Shaping a minibinder for a bacterial DUF721 protein

The binder covers a mostly helical surface of a bacterial DUF721 domain-containing protein. Leucines, valines, alanines and a tyrosine lie along this surface, with charged residues among them and a short strand at one end.

Target sequence: MSQKGHGLAPLGHVLAGYLERSGLARKVEEASVVPAWPELVGPAIAAVTTPLRVADGVLVVAVRSSAWLMELRLMEGEILKRINAGRRSGRISRIRFVMGEG

Starting binder, 92 residues long: SLEDVREVRRLKKRIGEIFRRYEEEGPGELIRLPREHAFLVARFFARSMRILRAAGRSVDLARDRHADFILYLLAGQPELAEEVREFVRRNA

Modelled complex:
């Protein structure tokens, strides 16, 4: 009778498997957009916006000026390209710009 | 912070390199993790939790699962596991 089962996985597989199954690395990469926001959009936009949260590929950003709100919505595609440049994981699919103090 | 993001990326890369060597060397028995490598993992989890919290994510559920994983990873080294758990708690 041949041995089909194998022993415990090597230690490296245990850690890698955990990171993959938990989605931790992907979630951290997704979340990194928040601290990176000022560099992604520059000081003028950063001064009138506050990134609030990100989950499931959606970044929510508060905008303090109605004029900027419309401009930022038109810029969503360009901002997403900047965010997603070089990302293998944790890509952002949408930005919801909402009026608010943030 | 942005510095936390840079550090997490660096730590993930470093940890992947180190643990791939463990896999390639394939010891037949459980490996006792060197203290230095255990703390690389601890720093990675602590900084990851800080980033998730800043992005409005729940950290408590992730911290509980990560604490259990740290205990599993260091099951043969209970004193080191305790040090690592305390480090993550203090630095997350």
């Amino acid at each position: 009778m041949s041995q089909k089962g194998h022993g415990l996985a090597p230690l490296g597989h245990v850690l890698a498997g955990y990171l993959e199954r938990s989605g931790l690395a992907r979630k951290v990469e997704e979340a990194s957009v928040v601290p990176a926001w000022p560099e992604l959009v520059g000081p003028a936009i950063a001064a009138v916006t506050t990134p609030l949260r990100v989950a499931d590929g959606v970044l929510v950003v508060a905008v303090r000026s109605s004029a900027w709100l419309m401009e930022l919505r038109l810029m969503e595609g360009e901002i997403l390209k900047r965010i997603n440049a070089g990302r293998r994981s944790g890509r952002i699919s949408r930005i919801r710009f909402v009026m608010g103090e943030g | 912070s942005l510095e936390d993001v840079r550090e997490v990326r660096r730590l993930k890369k470093r940890i992947g390199e180190i643990f791939r060597r463990y896999e390639e060397e394939g010891p037949g028995e459980l490996i006792r993790l060197p203290r230095e490598h255990a703390f690389l993992v601890a720093r990675f989890f602590a900084r990851s939790m800080r980033i998730l919290r800043a992005a409005g994510r729940s950290v408590d559920l992730a911290r509980d699962r990560h604490a259990d994983f740290i205990l599993y990873l260091l099951a043969g080294q209970p004193e080191l596991a305790e040090e690592v758990r305390e480090f993550v708690r203090r630095n997350a």

All structures and binding effects here are model predictions, so experiments could show something different. Each variant is made from, and compared with, the working design, meaning the best one so far. Edits are always to the binder, and residues belong to the binder unless labelled as the target's.

Problem: L2, in the first helix, rests against target P35, A36 and E39, while F45, in the second, meets target Y18 and L24. Estimate whether L2R/F45M improves, impairs or maintains binding.

Solution: It likely impairs binding. R2 forms a salt bridge with target E39 but leaves target A36, and M45 finds no lasting contact. The new charge pair may not repay the lost nonpolar packing.

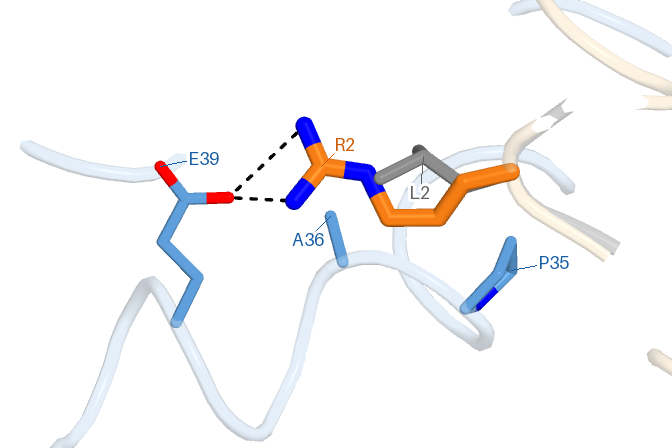
L2R beside target P35, A36 and E39, with the old side chain gray, the new one orange and target residues blue. Dashes in these pictures mark polar contacts in a single prediction; the text counts only contacts that most of the models share.

Problem: F19, in the first helix, lies on target L11, G12 and L15. Loop residue R57 pairs with target E30 but sits near the like charge of target K27. What does F19Y/R57Q do to affinity?

Solution: It raises predicted affinity, and both edits are kept. Y19 moves to target H13 and A16, and Q57 only grazes target K27 and V54. Relief of charge repulsion may help, though neither edit is tested alone.

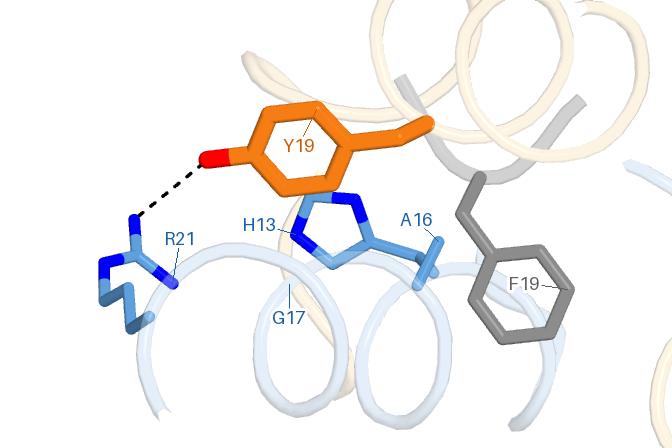
F19Y with target H13, A16, G17 and R21, the old binder overlaid on the new pose.

Problem: A55, ending the second helix, nestles against target A31 and V34 and shares a backbone hydrogen bond with target V54. F69, in the third helix, covers target L15 and Y18. What is the expected outcome of A55I/F69M?

Solution: Probably much weaker binding. I55 loses the backbone bond, and M69 keeps only target Y18. A branched side chain at 55 may hold the two backbones apart.

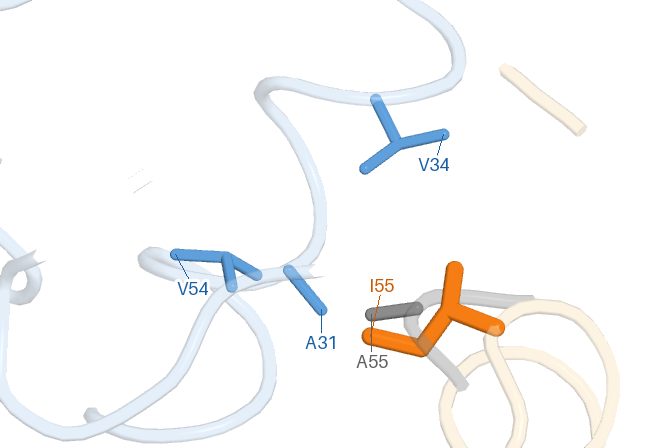
A55I among target A31, V34 and V54.

Problem: Y19 touches target H13 and A16, nearby E23 also meets that histidine, and A54 brushes target V34. Is the effect of Y19F/E23L/A54K on affinity positive, negative or null?

Solution: Strongly negative in the prediction. No reliable bound arrangement emerges, so there are no contacts to explain why.

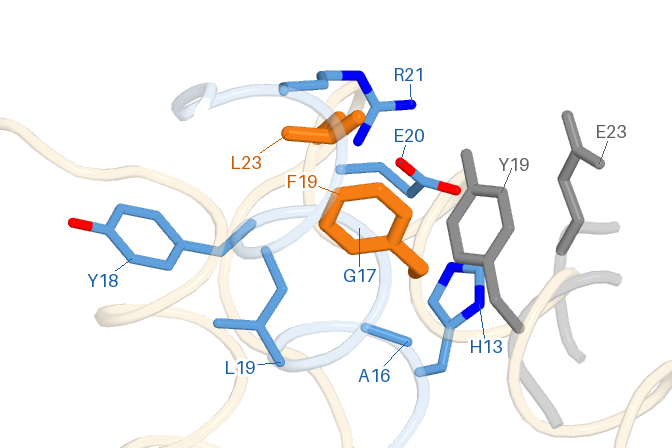
Y19F/E23L overlaid on the earlier pose, near target H13, A16 and E20.

Problem: V5, in the first helix, sits against target S32 and P35, and loop residue I31 just reaches target L11. Does V5K/I31V undermine what the working design does well?

Solution: Yes, predicted binding falls sharply, and the binder cannot be placed with confidence. A long, charged lysine in valine's compact site seems the likelier cause.

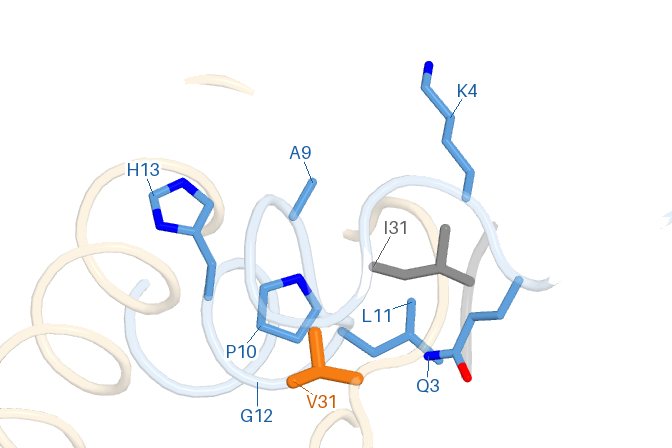
I31V overlaid on the earlier pose, near target P10, L11 and G12.

Problem: In the first helix, Y22 has no regular partner on the target, and E23 leans on target H13. Would Y22F/E23F be a gain or a loss for binding?

Solution: A large predicted loss. F22 stays uninvolved, F23 meets target G12, and the binder shifts, parting V5 from target P35. A bulky ring may fit poorly at 23, or the hydroxyl of Y22 may support the fold.

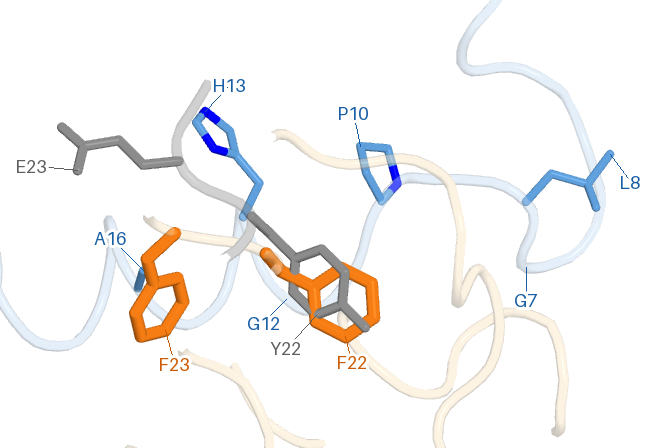
Y22F/E23F near target P10, G12 and H13.

Problem: K12, in the first helix, forms a salt bridge with target E20 and touches target A25. In the loops, G26 makes no lasting contact and Q57 skims target K27 and V54. Estimate whether K12A/G26N/Q57Y improves, impairs or maintains binding.

Solution: It likely impairs binding. In a shifted pose, Y57 lies against target K27 and hydrogen-bonds to target E30, but A12 and N26 engage nothing. Losing the reach of K12 may outweigh the tyrosine's contacts.

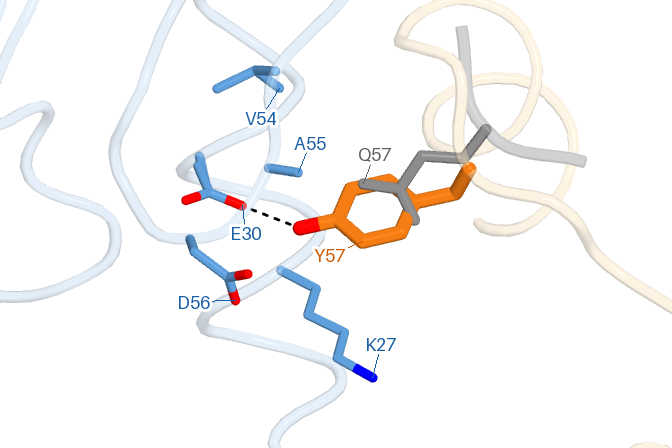
Q57Y near target K27, E30 and V54.

Problem: E23 contacts target H13, F69 covers target L15 and Y18, and L73, a turn further along, shares that leucine. What does E23S/F69M/L73W do to affinity?

Solution: It lowers computed affinity. W73 reaches target L8 and V14, but both it and M69 leave target L15. S23 makes only faint contact, and H66 loses its hydrogen bond to target Y18. Uncovering target L15 may be part of the cost.

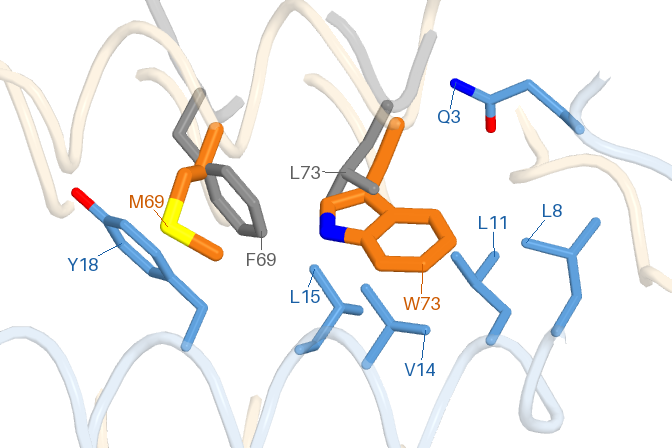
F69M/L73W with target L8, V14, L15 and Y18.

Problem: K12 meets target E20 and A25, Y19 meets target H13 and A16, and R65, in the third helix, grazes target Y18 and S22. What is the expected outcome of K12W/Y19F/R65I?

Solution: Probably improved binding, and all three edits join the working design. The binder resettles with W12 on target L19, E20 and A25, F19 on target G12 and L15, and I65 on target Y18, L19 and L24. Burying this greasy stretch plausibly outweighs the lost salt bridge, although the credit cannot be divided.

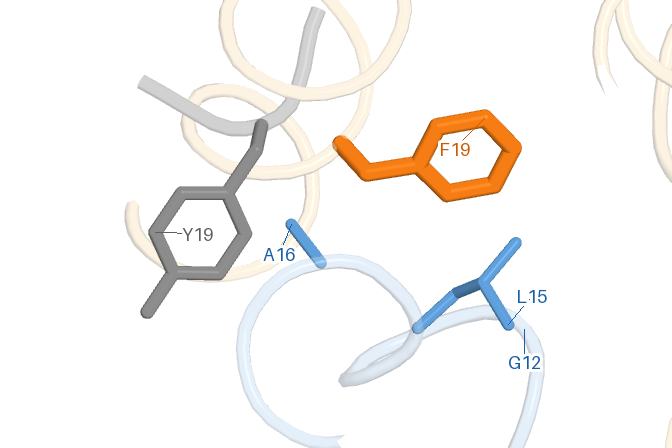
Y19F with target G12, L15 and A16, the old binder overlaid on the new pose.

Problem: W12 spans target L19, E20 and A25, while H37, in the second helix, has no steady partner. Is the effect of W12A/H37E positive, negative or null?

Solution: Negative for predicted affinity. Neither new residue holds the target. Alanine is presumably too short to replace the broad ring, which agrees with the variant carrying K12A.

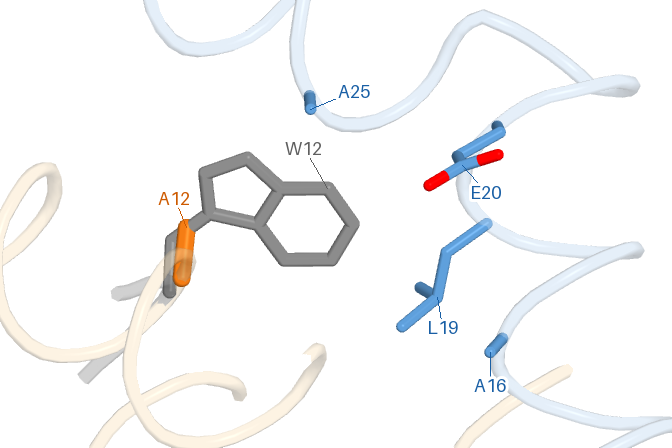
W12A beside target A16, L19, E20 and A25.

Problem: Loop residue L30 makes no lasting contact, and S48, in the second helix, touches target V28. Does L30P/S48Q undermine the working design?

Solution: No, it is predicted to build on it, and both edits stay. Q48 reaches target L24 as well as V28, and as the pose adjusts, R6 pairs with target E39 and F69 regains target Y18. Glutamine's length may fill a gap, and proline may stiffen the loop.

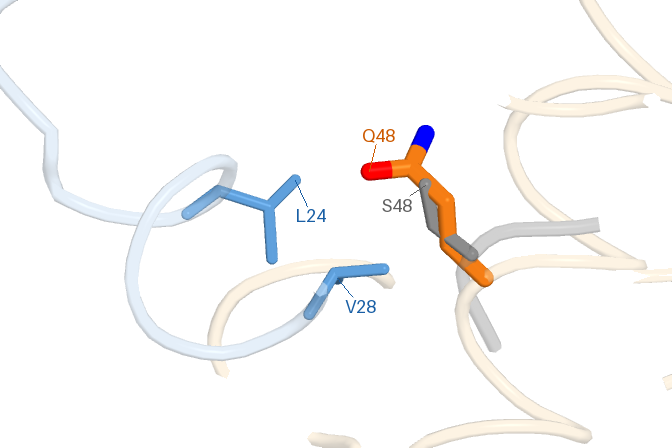
S48Q beside target L24 and V28.

Problem: Loop residue E25 has no regular target partner, while D68, in the third helix, lies against target Y18 and hydrogen-bonds to it. Would E25K/D68L be a gain or a loss?

Solution: Neither, as modelled, so the working design stands. K25 stays free and L68 only brushes the tyrosine. The hydrogen bond may be worth little, perhaps because water can replace it.

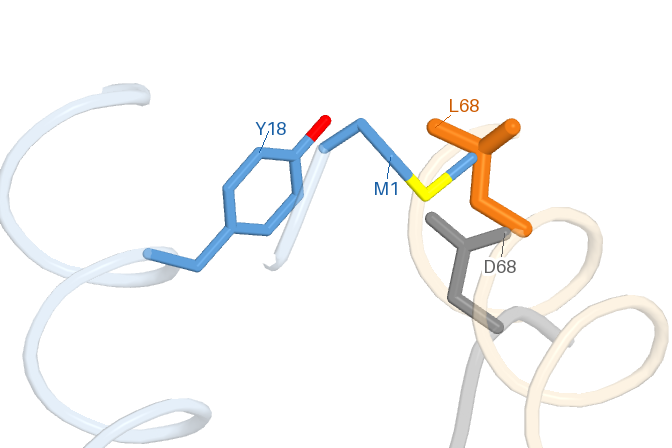
D68L with target M1 and Y18.

Problem: In the first loop, P27 makes no steady contact and I31 rests on target L11. F69 covers target L15 and Y18. Estimate whether P27H/I31D/F69W improves, impairs or maintains binding.

Solution: It likely impairs binding. H27 and D31 engage nothing, W69 keeps only target Y18, and the binder shifts, loosening L2 and V5. An oversized ring or a charge near target L11 could be responsible.

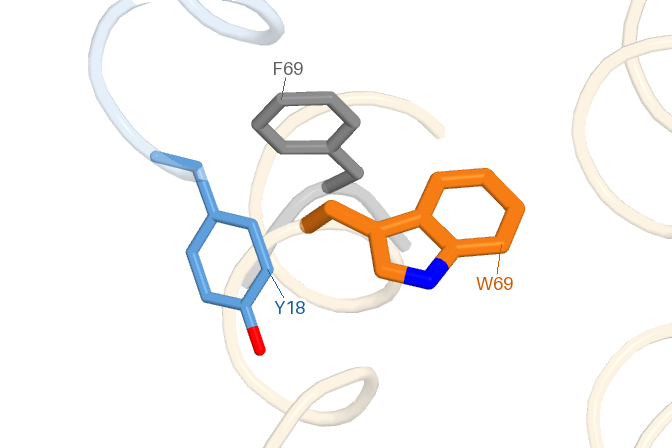
F69W beside target Y18, the old binder overlaid on the new pose.

Problem: With I31 on target L11 and F69 on target L15 and Y18, what does I31Q/F69T do to affinity?

Solution: Nothing meaningful; predicted affinity holds steady, and the edits are not kept. Q31 lets go, and T69 scarcely reaches target L15. Both original side chains thus look dispensable here, which suggests that lost packing at these two sites does not explain the previous result.

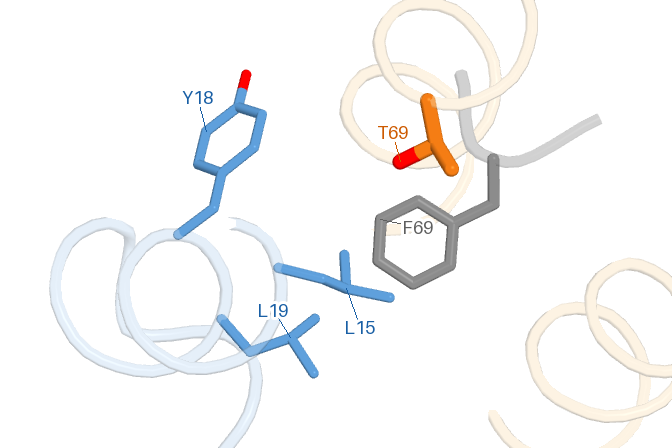
F69T near target L15, Y18 and L19.

Problem: L2 lies against target A36 and E39, and F44, in the second helix, skims target L19. What is the expected outcome of L2D/F44K?

Solution: Probably greatly diminished binding. Neither new residue holds the target, the pose moves, V5 loses its packing and R6 loses its salt bridge. Repulsion between D2 and target E39 may push the start of the first helix away.

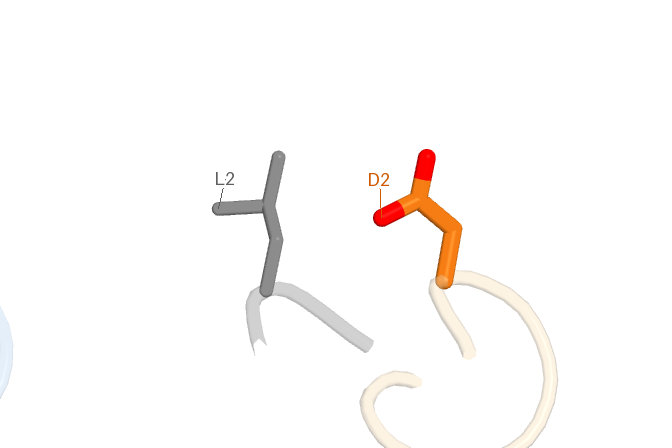
L2D, the old binder overlaid on the new pose, with no target residue near enough to draw.

Problem: A55 fits against target A31 and V34 and bonds to the backbone of target V54. Q57 hydrogen-bonds to that backbone and to target E30, and D64, in the third helix, grazes target Y18. Is the effect of A55I/Q57G/D64Y positive, negative or null?

Solution: Strongly negative, as computed. The binder shifts, I55 retains only target A31, and G57 and Y64 have no stable partners. Losing the hydrogen bonds to the target strand is a likely cause.

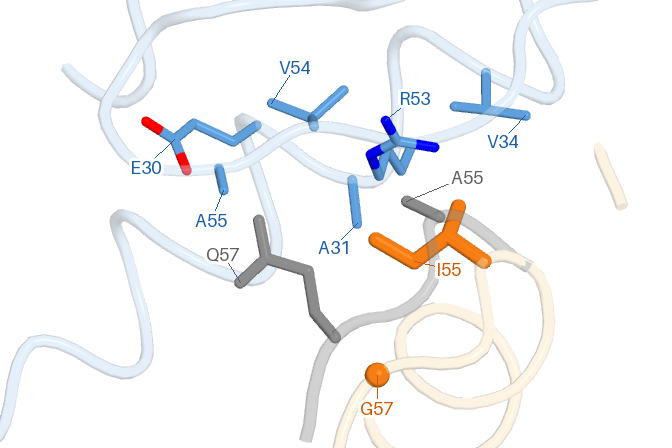
A55I/Q57G near target E30, A31, V34 and V54.

Problem: V5 sits on target S32 and P35, Y22 makes no lasting contact, and A55 meets target A31, V34 and V54. Does V5D/Y22F/A55S undermine the working design?

Solution: Yes, severely, according to the prediction. S55 preserves alanine's contacts and F22 remains uninvolved, but D5 disengages, and L2 and R6 lose their partners as the pose shifts. This points toward the charge at position 5, without isolating it.

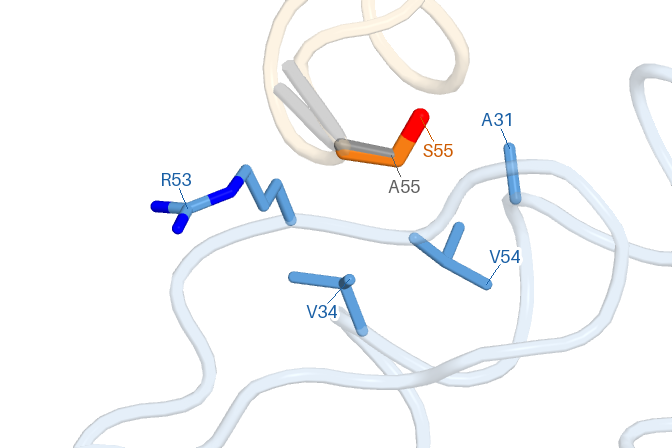
A55S among target A31, V34, R53 and V54.

Problem: V5 touches target S32 and P35, and I51, in the second helix, covers target V28, A31 and S32. Loop residue A75 has no steady contact. Would V5I/I51K/A75V be a gain or a loss?

Solution: A large expected loss, with no trustworthy pose to inspect. Chemistry casts suspicion on K51, which would bring a charge onto a largely nonpolar patch, though the milder edits may contribute.

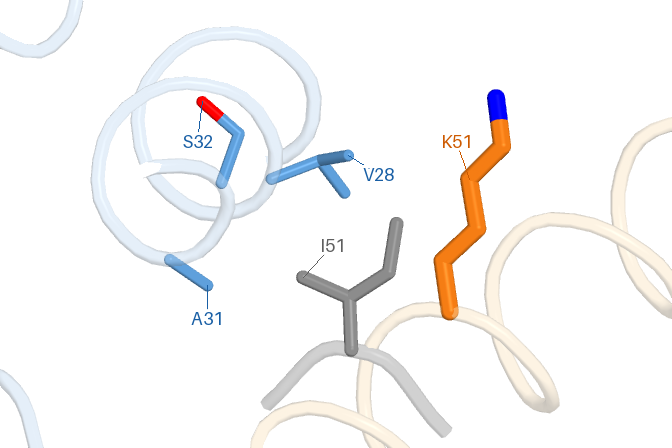
I51K with target V28, A31 and S32.

Problem: A55 adjoins target A31, V34 and V54. In the third helix, L61 rests on target S22, L24 and K27, and F69 on target L15 and Y18. Estimate whether A55V/L61D/F69I improves, impairs or maintains binding.

Solution: It likely impairs binding. In a shifted pose, I69 adds target L19, but V55 loses the backbone bond and D61 disengages. Valine branches close to the backbone as isoleucine does and may crowd the same spot, while aspartate is a poor match for target L24.

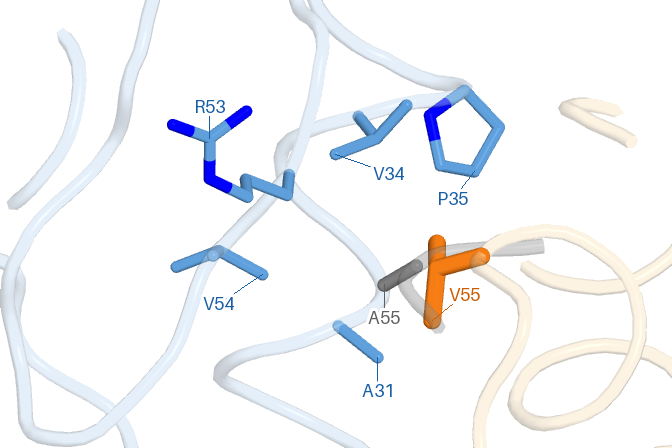
A55V among target A31, V34, P35, R53 and V54.

The best design overall carries K12W/L30P/S48Q/R57Q/R65I, with position 19 back at its original phenylalanine. It is predicted to bind far better than the start, with a confidently modelled interface.

Final sequence: SLEDVREVRRLWKRIGEIFRRYEEEGPGEPIRLPREHAFLVARFFARQMRILRAAGQSVDLARDIHADFILYLLAGQPELAEEVREFVRRNA

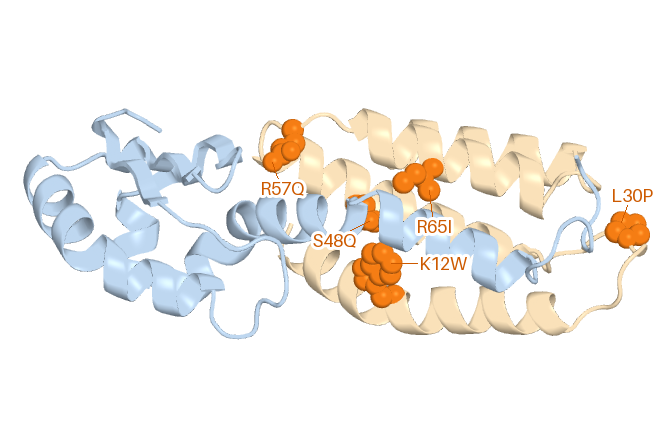
The whole final complex, with the target pale blue, the binder pale orange and side chains that differ from the start as orange spheres.

The predictions favor broad, mostly nonpolar cover over target L15, Y18, L19, L24 and V28. That means a large ring at binder position 12, isoleucine at 65 and glutamine's reach at 48, supported by an aromatic residue at 19 and by F45, I51 and L61. Near target S32 through E39, they favor nonpolar L2 and V5, with R6 supplying a salt bridge. At the target strand, they favor a small residue at 55 that lets the backbones meet and a neutral hydrogen-bonding glutamine at 57. Positions 31, 68 and 69 tolerate some change.

Because the edits come in groups, each of these preferences is an inference. With that caution, the predictions argue against charges at 2, 5, 51 and 61, alanine at 12, valine or isoleucine at 55, and replacing E23 beside target H13.